The target was a bacterial GIY-YIG domain-containing protein: MHYLYIIYSTRLDRYYIGACKDILQRLRRHNSQHRGFTGKADDWHLVYHEAITSKTAAMAREREIKSWKSRRMVENLIAGT

The starting antibody Fv, numbered sequentially along each chain, was: VH: EVQLVQSGAEVKKPGASVKVSCKASGYTFTDYSIHWVRQAPGQGLEWIGGIIFFIGRAIYRRKFQGRVTMTADTSTSTVYMELSSLRSEDTAVYYCARDDQDKLDYWGQGTLVTVSS VL: DVQVTQSPSSLSASVGDRVTITCRSSQSSNDELAQQLTSWYLHKPGKAPQLLIYELSVRASGVPDRFSGSGSGTDFTLTISSLQPEDFATYYCMQPENLRYTFGQGTKVEIK

Predicted structure:
């Protein structure tokens, strides 16, 4: 099983969109001190996910959502509208 | 110390509306969502909806869509739940609870709403 | 919508008994993330519900070691290893679904 996921940091007031097989393991990595984009905060938490059976489809879904370049559209997705 | 203090009990007639308040203290109000859960006599806990500050809107259980409105006043750190077109089956204790990453860690004391003919 | 079913609906037990309560989610067995976010609550008449377990197996602050949670697939278990007088209550599991929550119907634990 693969996942599209969205995490949020209250401290940064920012979303991050990703795809992976193990969201909880990936979330621990995001919240650890590391070199990646999310290493600027340690308060990331999961706010949205989709279970997707194909790795290719999960990555395509991630790229689609990132392509919106719209915080409002991300928030509409999270709210289910 | 985190506290959620709710308004007092209400008695309403069928068809009326009720508005319950939940005042939060002891934490940064807008950092956490607030959810509403009820328990009717002889029934289990039922999630109604929640106000989600980081998206600036509320999310409702489909059963309540169109009858419930959740709002907040950040200046008083208070959340409100208004339920309209009341029926006798809406008689319940209504709770507000703070959401911390998909768990309801602090709860208000509950507000009894009685809907009687 | 996710549906969550608890078993049993009620049980009678004595102080010192081992009690097991099962919760089952209608979510696909392939969506393991939502299953790992299961939480458990204790509710006594006249009191607010109390968080016991979150993230499947993590005890909330102040919750005694006799409470434990586990799960596999769509099945989740709350175990009370040695029931105490204060544990007679109704227990609920809760499943998150993208900021929407579903409670099980509850399990009432009564004095035998």
């Amino acid at each position: 099983m693969h996942y599209l996921y969205i995490i949020y940091s209250t401290r940064l007031d920012r979303y991050y969109i990703g795809a992976c097989k193990d969201i909880l393991q990936r979330l621990r990595r995001h919240n650890s001190q590391h070199r990646g984009f999310t290493g600027k905060a340690d308060d990331w938490h999961l706010v949205y996910h989709e279970a997707i059976t194909s790795k290719t489809a999960a990555m395509a879904r991630e790229r689609e959502i990132k392509s919106w370049k719209s915080r409002r559209m991300v928030e509409n997705l999270i709210a289910g509208t | 110390e985190v506290q959620l203090v709710q308004s007092g009990a209400e008695v309403k007639k069928p068809g009326a509306s009720v508005k319950v308040s939940c005042k939060a203290s002891g934490y940064t109000f807008t950092d956490y969502s607030i959810h509403w859960v009820r328990q009717a006599p002889g029934q289990g806990l039922e999630w109604i909806g929640g106000i989600i500050f980081f998206i600036g809107r509320a999310i409702y259980r489909r059963k309540f869509q169109g009858r419930v409105t959740m709002t907040a006043d950040t200046s008083t750190s208070t959340v409100y739940m208004e339920l309209s077109s009341l029926r006798s089956e809406d008689t319940a204790v209504y709770y507000c609870a703070r959401d911390d990453q998909d768990k309801l860690d602090y709860w208000g004391q509950g507000t009894l709403v009685t809907v009687s003919s | 919508d996710v549906q969550v079913t608890q078993s049993p609906s009620s049980l009678s037990a004595s102080v010192g008994d081992r009690v097991t309560i099962t919760c089952r989610s209608s979510q696909s067995s392939n969506d393991e993330l939502a299953q790992q976010l299961t939480s458990w609550y204790l509710h006594k008449p006249g009191k607010a519900p109390q968080l016991l377990i979150y993230e499947l197996s993590v005890r909330a602050s102040g919750v005694p070691d006799r409470f434990s949670g586990s799960g596999s697939g769509t099945d989740f278990t709350l175990t009370i290893s040695s029931l105490q007088p204060e544990d007679f209550a109704t227990y609920y599991c809760m499943q998150p679904e993208n900021l929407r929550y579903t409670f099980g119907q509850g399990t009432k634990v009564e004095i035998k």

All structures and binding effects described here were computed, and only experiments could confirm them.

The first step made light E32L/N98Y, and predicted affinity decreased sharply. Light N98 had rested against target Y48 and hydrogen-bonded to both the backbone and side chain of target H49, while the light E32 backbone had bonded to target Y3. The variant could not be placed reliably, perhaps because tyrosine could not reproduce the bonds of asparagine's compact amide. The starting design remained the parent sequence.

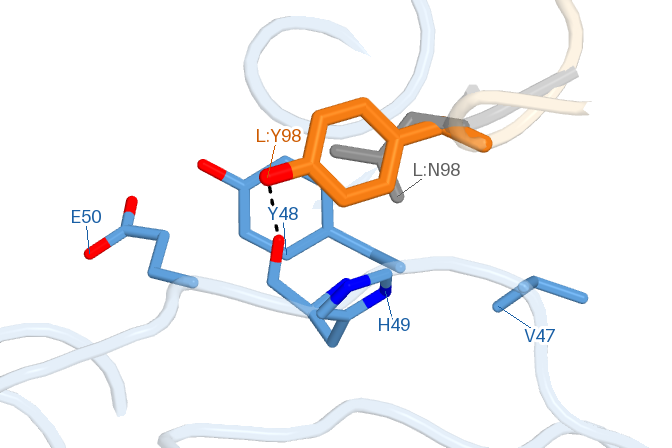
Light N98Y near target Y48 and H49, with the old side chain in gray, the new one in orange and target residues in blue. Each close-up shows one of several predicted models, with close polar atoms joined by dashes; the discussion ignores those that don't recur across predictions.

Heavy I55L/R57N with light L33D was predicted to be very harmful. Heavy I55 had touched target E75, I78 and A79, heavy R57 had hydrogen-bonded to target N76, and light L33 had nestled among target I23, L24, L46 and H49. No dependable complex emerged. Putting a charged aspartate against that largely hydrophobic patch was one plausible cause.

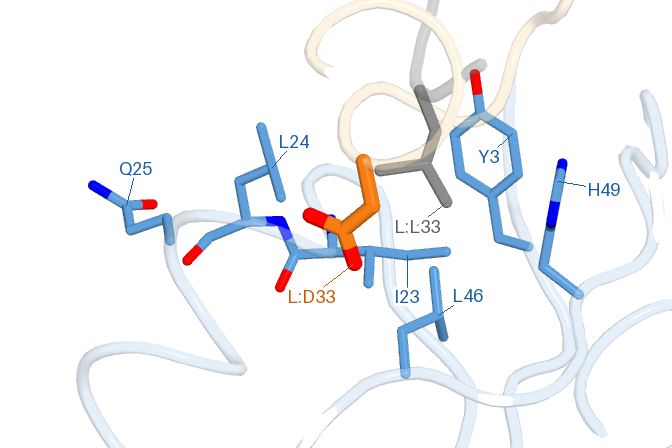
Light L33D, overlaid on the parent's pose, among target I23, L24, L46 and H49.

With heavy D31S and light Q36L, predicted affinity increased. The serine only grazed target T10, which the aspartate had leaned on, while light position 36 stayed against target L24. Leucine probably made a better partner than polar glutamine for that nonpolar side chain, although the two changes were not tested apart. Both entered the parent sequence.

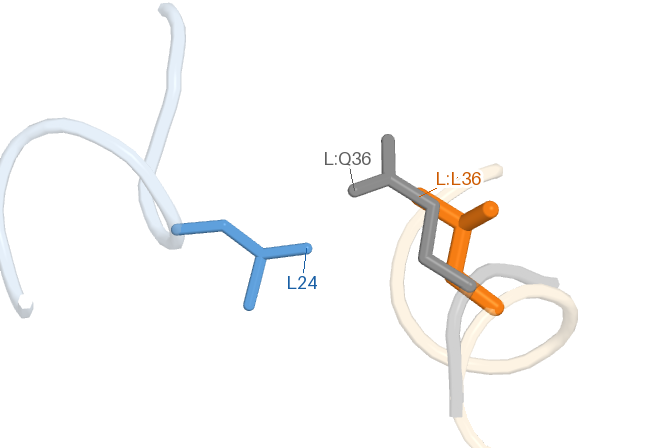
Light Q36L beside target L24.

The next step, heavy F54L/I55M, gave much lower predicted affinity. In CDR-H2, heavy F54 had spanned target Y8, Y15, V47 and I78, with a backbone hydrogen bond to target Y15, whereas leucine reached only target Y8. Methionine kept the contacts of heavy I55 and added target I78, so the missing aromatic ring seemed the likelier problem.

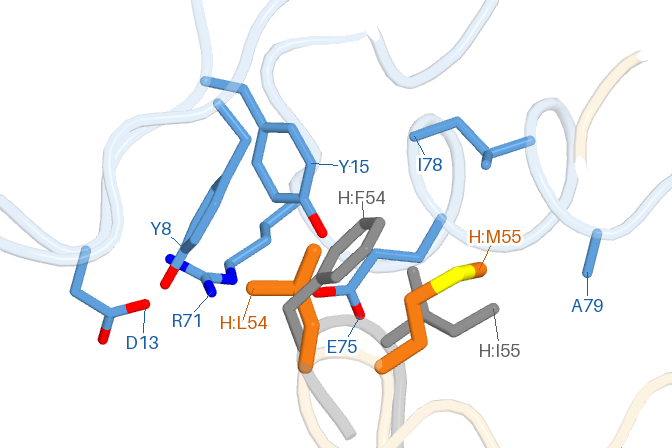
Heavy F54L/I55M with target Y8, Y15, E75, I78 and A79.

Light D31Y/A34N decreased predicted affinity. Light D31 had hydrogen-bonded to target H49 and touched target A51, and light A34 had just brushed target H49. Neither replacement held a stable contact. New packing by light N30 against target Y3 and light L99 against target I78 apparently did not offset the losses.

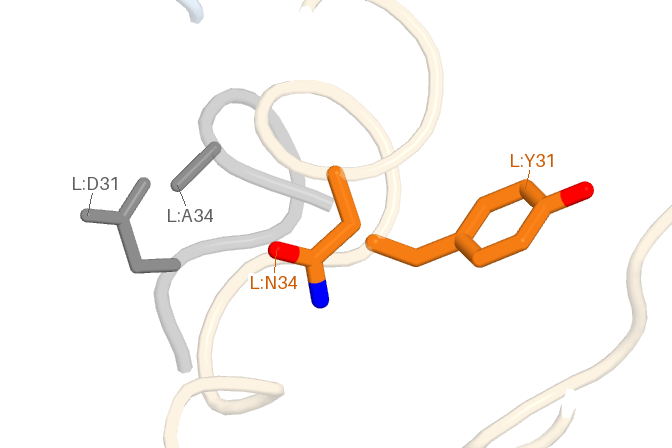
Light D31Y/A34N, with the parent overlaid on the new pose.

Pairing heavy F54V with light R100K was predicted to be strongly harmful. Valine kept the contact with target Y8 and the backbone bond to target Y15, but no longer packed against target Y15, V47 or I78, presumably being too short. Lysine preserved the charge of light R100 but lost its hydrogen bond to the backbone of target A79.

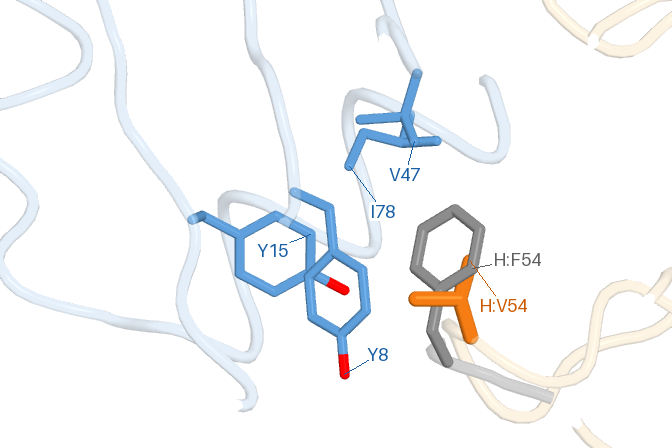
Heavy F54V among target Y8, Y15, V47 and I78.

For heavy S31I with light L33K, predicted affinity was far lower, and the binding arrangement was uncertain. Heavy S31 had made little contact to lose, whereas light L33 had covered the patch around target I23, L24 and L46. Taken with the earlier aspartate, this suggested that the patch disfavored charge of either sign.

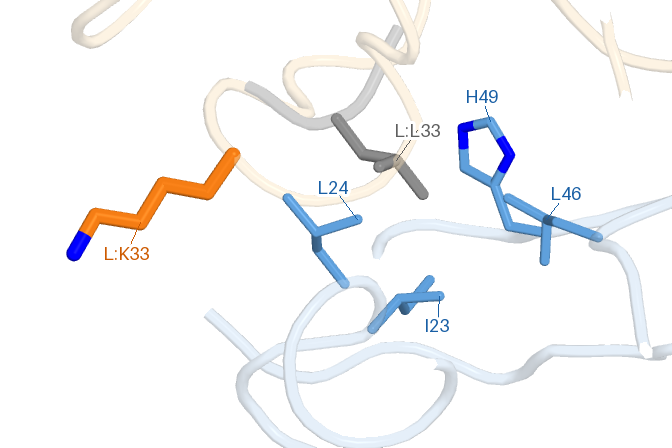
Light L33K near target I23, L24, L46 and H49.

Heavy I55W/I59Y/Q101N lowered predicted affinity. The tryptophan traded target E75 and A79 for target Y8 and I78 and hydrogen-bonded to target Y15. Meanwhile, heavy F54 shifted from target Y8 and Y15 to target T10 and H45, as though its bulky neighbor had displaced it. Heavy Y59 gained a bond to the backbone of target I78, but heavy N101 lost target H45, and heavy R57 came close to the like-charged target R71. The rearrangement seemed to cost more than the new bonds repaid.

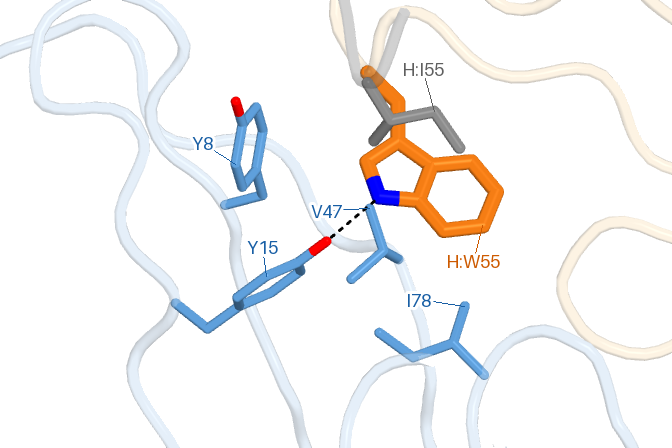
Heavy I55W near target Y8, Y15, V47 and I78, with the parent overlaid on the new pose.

After heavy R57N/I59F, predicted affinity decreased steeply. The long arginine had hydrogen-bonded to target N76 and T81, while asparagine scarcely reached target A79. Phenylalanine added packing against target I78, but heavy F54 lost its hold on target Y15 and heavy I55 left target A79. Extra hydrophobic surface appeared to be a poor substitute for those interactions.

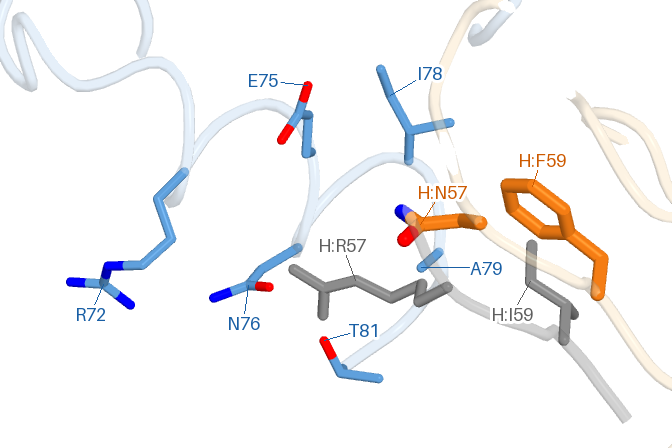
Heavy R57N/I59F beside target N76, I78, A79 and T81.

Combining heavy F54D with light N98F/R100E was predicted to be severely harmful and yielded no trustworthy pose. The changes replaced the ring against target Y8 and Y15 with a charge, removed the amide that bonded to target H49, and swapped the hydrogen-bond donor facing the target A79 backbone for an acid. Any of these could have been responsible.

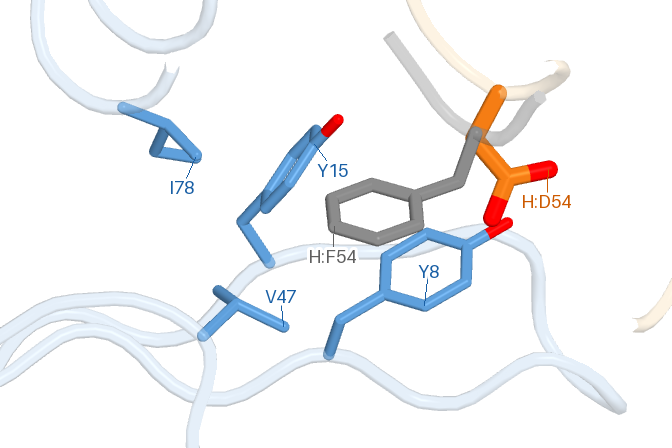
Heavy F54D, overlaid on the parent's pose, with target Y8, Y15, V47 and I78.

Heavy Q101G with light L36V had lower predicted affinity than the parent sequence. Glycine gave up glutamine's packing against target H45, and may also have loosened CDR-H3. Valine still met target L24, though a shorter side chain might have fitted less snugly. Elsewhere, light L99 gained target I78 and light D31 lost target A51.

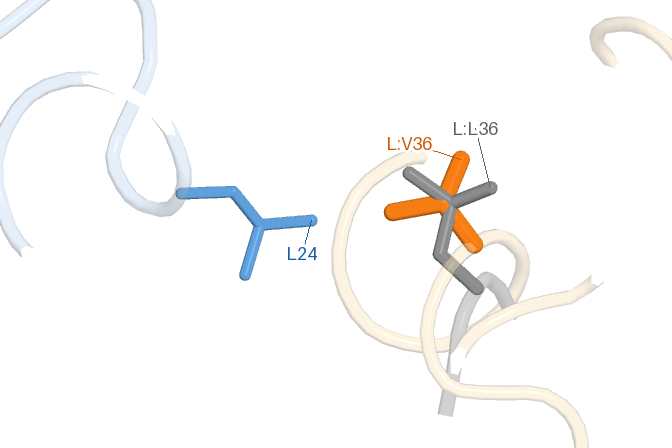
Light L36V beside target L24.

Heavy I55L with light E32P was predicted to be helpful, and both changes were carried into the parent sequence. The differently branched leucine kept target E75 and A79 and added target I78, which light L99 also picked up. Proline only skimmed target M1 and Y3, so any benefit from it may have come from stiffening CDR-L1. The gain came despite several lost contacts, including the heavy F54 backbone bond to target Y15. It also suggested that heavy I55L had not been the trouble in the second step.

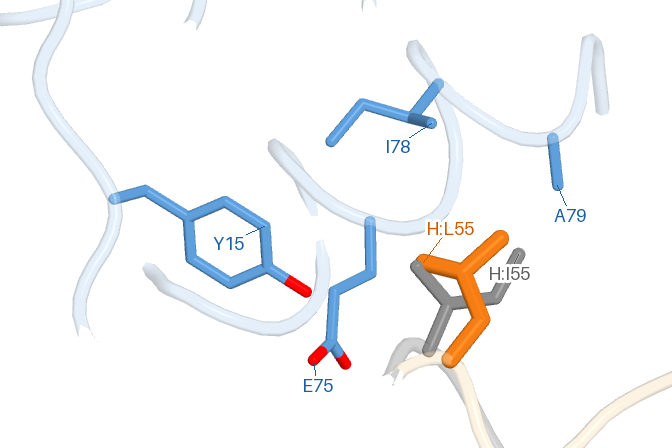
Heavy I55L with target Y15, E75, I78 and A79.

Light N30V/R100T left predicted affinity much lower. Light N30 had been in marginal contact with target M1 and A51, and light R100 had bonded to the target A79 backbone. Neither new residue engaged the target consistently, but these modest losses did not clearly explain so large a decrease.

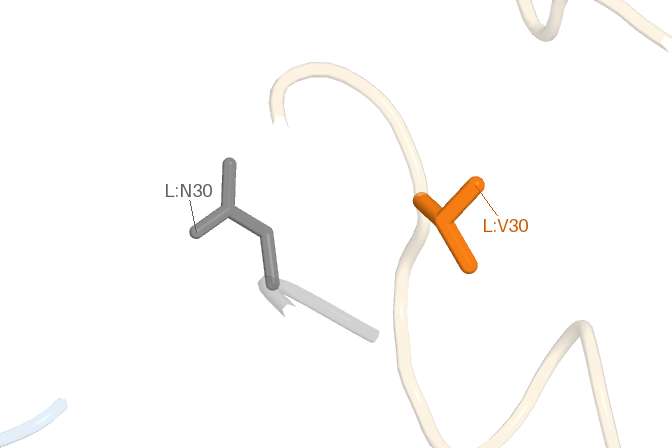
Light N30V, with the parent overlaid on the new pose.

Light N30L/L33F/R100K was predicted to be harmless but offered no clear gain, so the parent sequence was kept. Light L30 stayed peripheral, and phenylalanine retained the contacts of light L33 while adding target L46. Lysine again lost the bond to target A79. Either that bond was dispensable or the added packing compensated, and the result pointed toward heavy F54V as the main liability in the earlier pairing with light R100K.

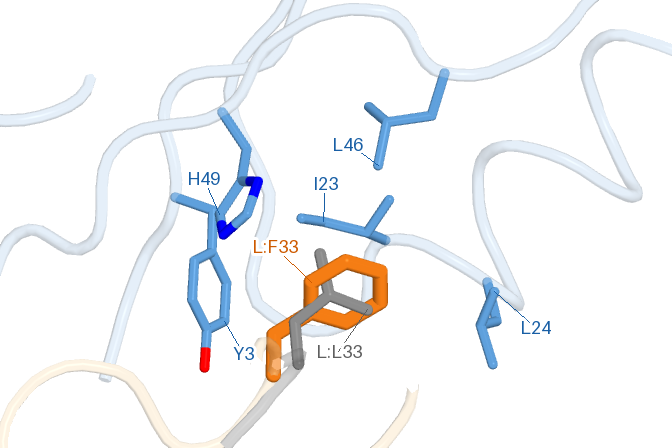
Light L33F among target Y3, I23, L24, L46 and H49.

When heavy F54I was joined with light N30Y, predicted affinity decreased greatly. Tyrosine found no lasting contact where asparagine had made only faint ones. Isoleucine touched target Y8 and formed the backbone bond to target Y15, but lacked the ring's packing against target Y15 and V47. As with leucine and valine, hydrophobicity alone seemed insufficient at this position.

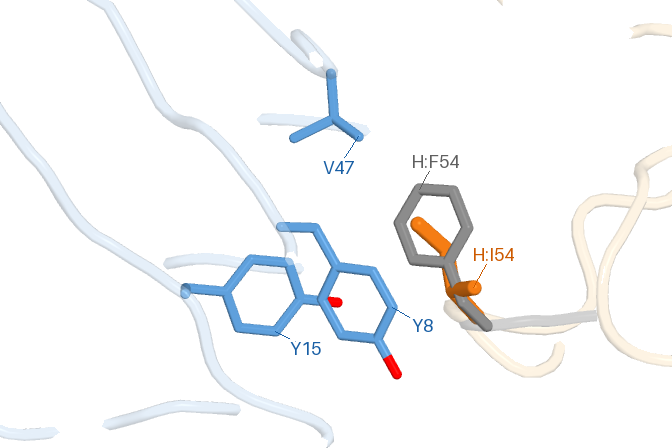
Heavy F54I beside target Y8, Y15 and V47.

With heavy D102Q and light L33V/E97L, predicted affinity was higher, and all three changes were kept. Neither acidic residue had made a stable contact, but heavy Q102 now hydrogen-bonded to the backbone of target L46, and light L97 brushed target H49. Valine held target Y3 and H49 while giving up target I23 and L24 and a backbone bond to target Y3. Heavy F54 regained its bond to target Y15. The longer, hydrogen-donating glutamine and the removal of two negative charges may have helped, though no change was isolated.

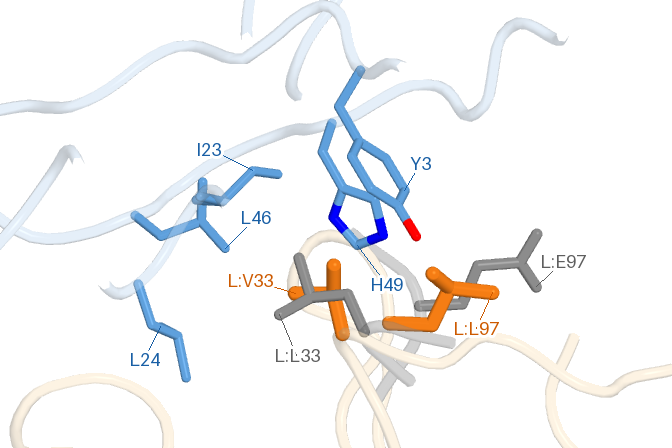
Light L33V/E97L with target Y3, I23, L24, L46 and H49.

The best design overall carried heavy D31S/I55L/D102Q and light E32P/L33V/Q36L/E97L. Its interface was modelled with confidence, and its predicted affinity was far higher than that of the starting design.

Its sequence was: VH: EVQLVQSGAEVKKPGASVKVSCKASGYTFTSYSIHWVRQAPGQGLEWIGGIIFFLGRAIYRRKFQGRVTMTADTSTSTVYMELSSLRSEDTAVYYCARDDQQKLDYWGQGTLVTVSS VL: DVQVTQSPSSLSASVGDRVTITCRSSQSSNDPVAQLLTSWYLHKPGKAPQLLIYELSVRASGVPDRFSGSGSGTDFTLTISSLQPEDFATYYCMQPLNLRYTFGQGTKVEIK

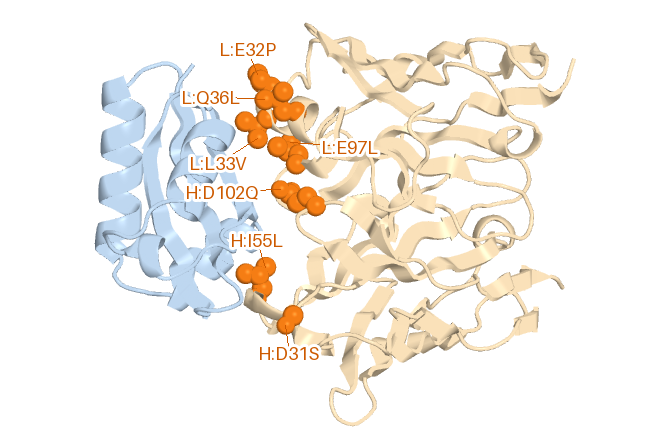
The whole final complex, with the target in pale blue, the binder in pale orange and side chains that differ from the start as orange spheres.

Because every step combined changes, the preferences of single positions remained inferences. The predictions most consistently favored an aromatic phenylalanine at heavy 54, spread across target Y8, Y15 and V47. Along the target helix bearing E75, N76, I78 and A79, they favored medium-sized aliphatic residues at heavy 55 and 59, supported by light L99, and a long hydrogen-bonding arginine at heavy 57. Arginine also suited light 100, where lysine was tolerated in one combination.

On the target strand from H45 to H49, the favored partners were polar: glutamines at heavy 101 and 102, aspartate at light 31 and asparagine at light 98. Nearby, the predictions preferred leucine at light 36 against target L24 and a hydrophobic residue at light 33, where leucine, phenylalanine and valine were all accommodated, as was proline at light 32.

They argued against charge at light 33, an aliphatic or acidic residue at heavy 54, tryptophan at heavy 55, shorter side chains at heavy 57 and 101, and aromatic replacements for the small polar residues that hydrogen-bonded to target H49.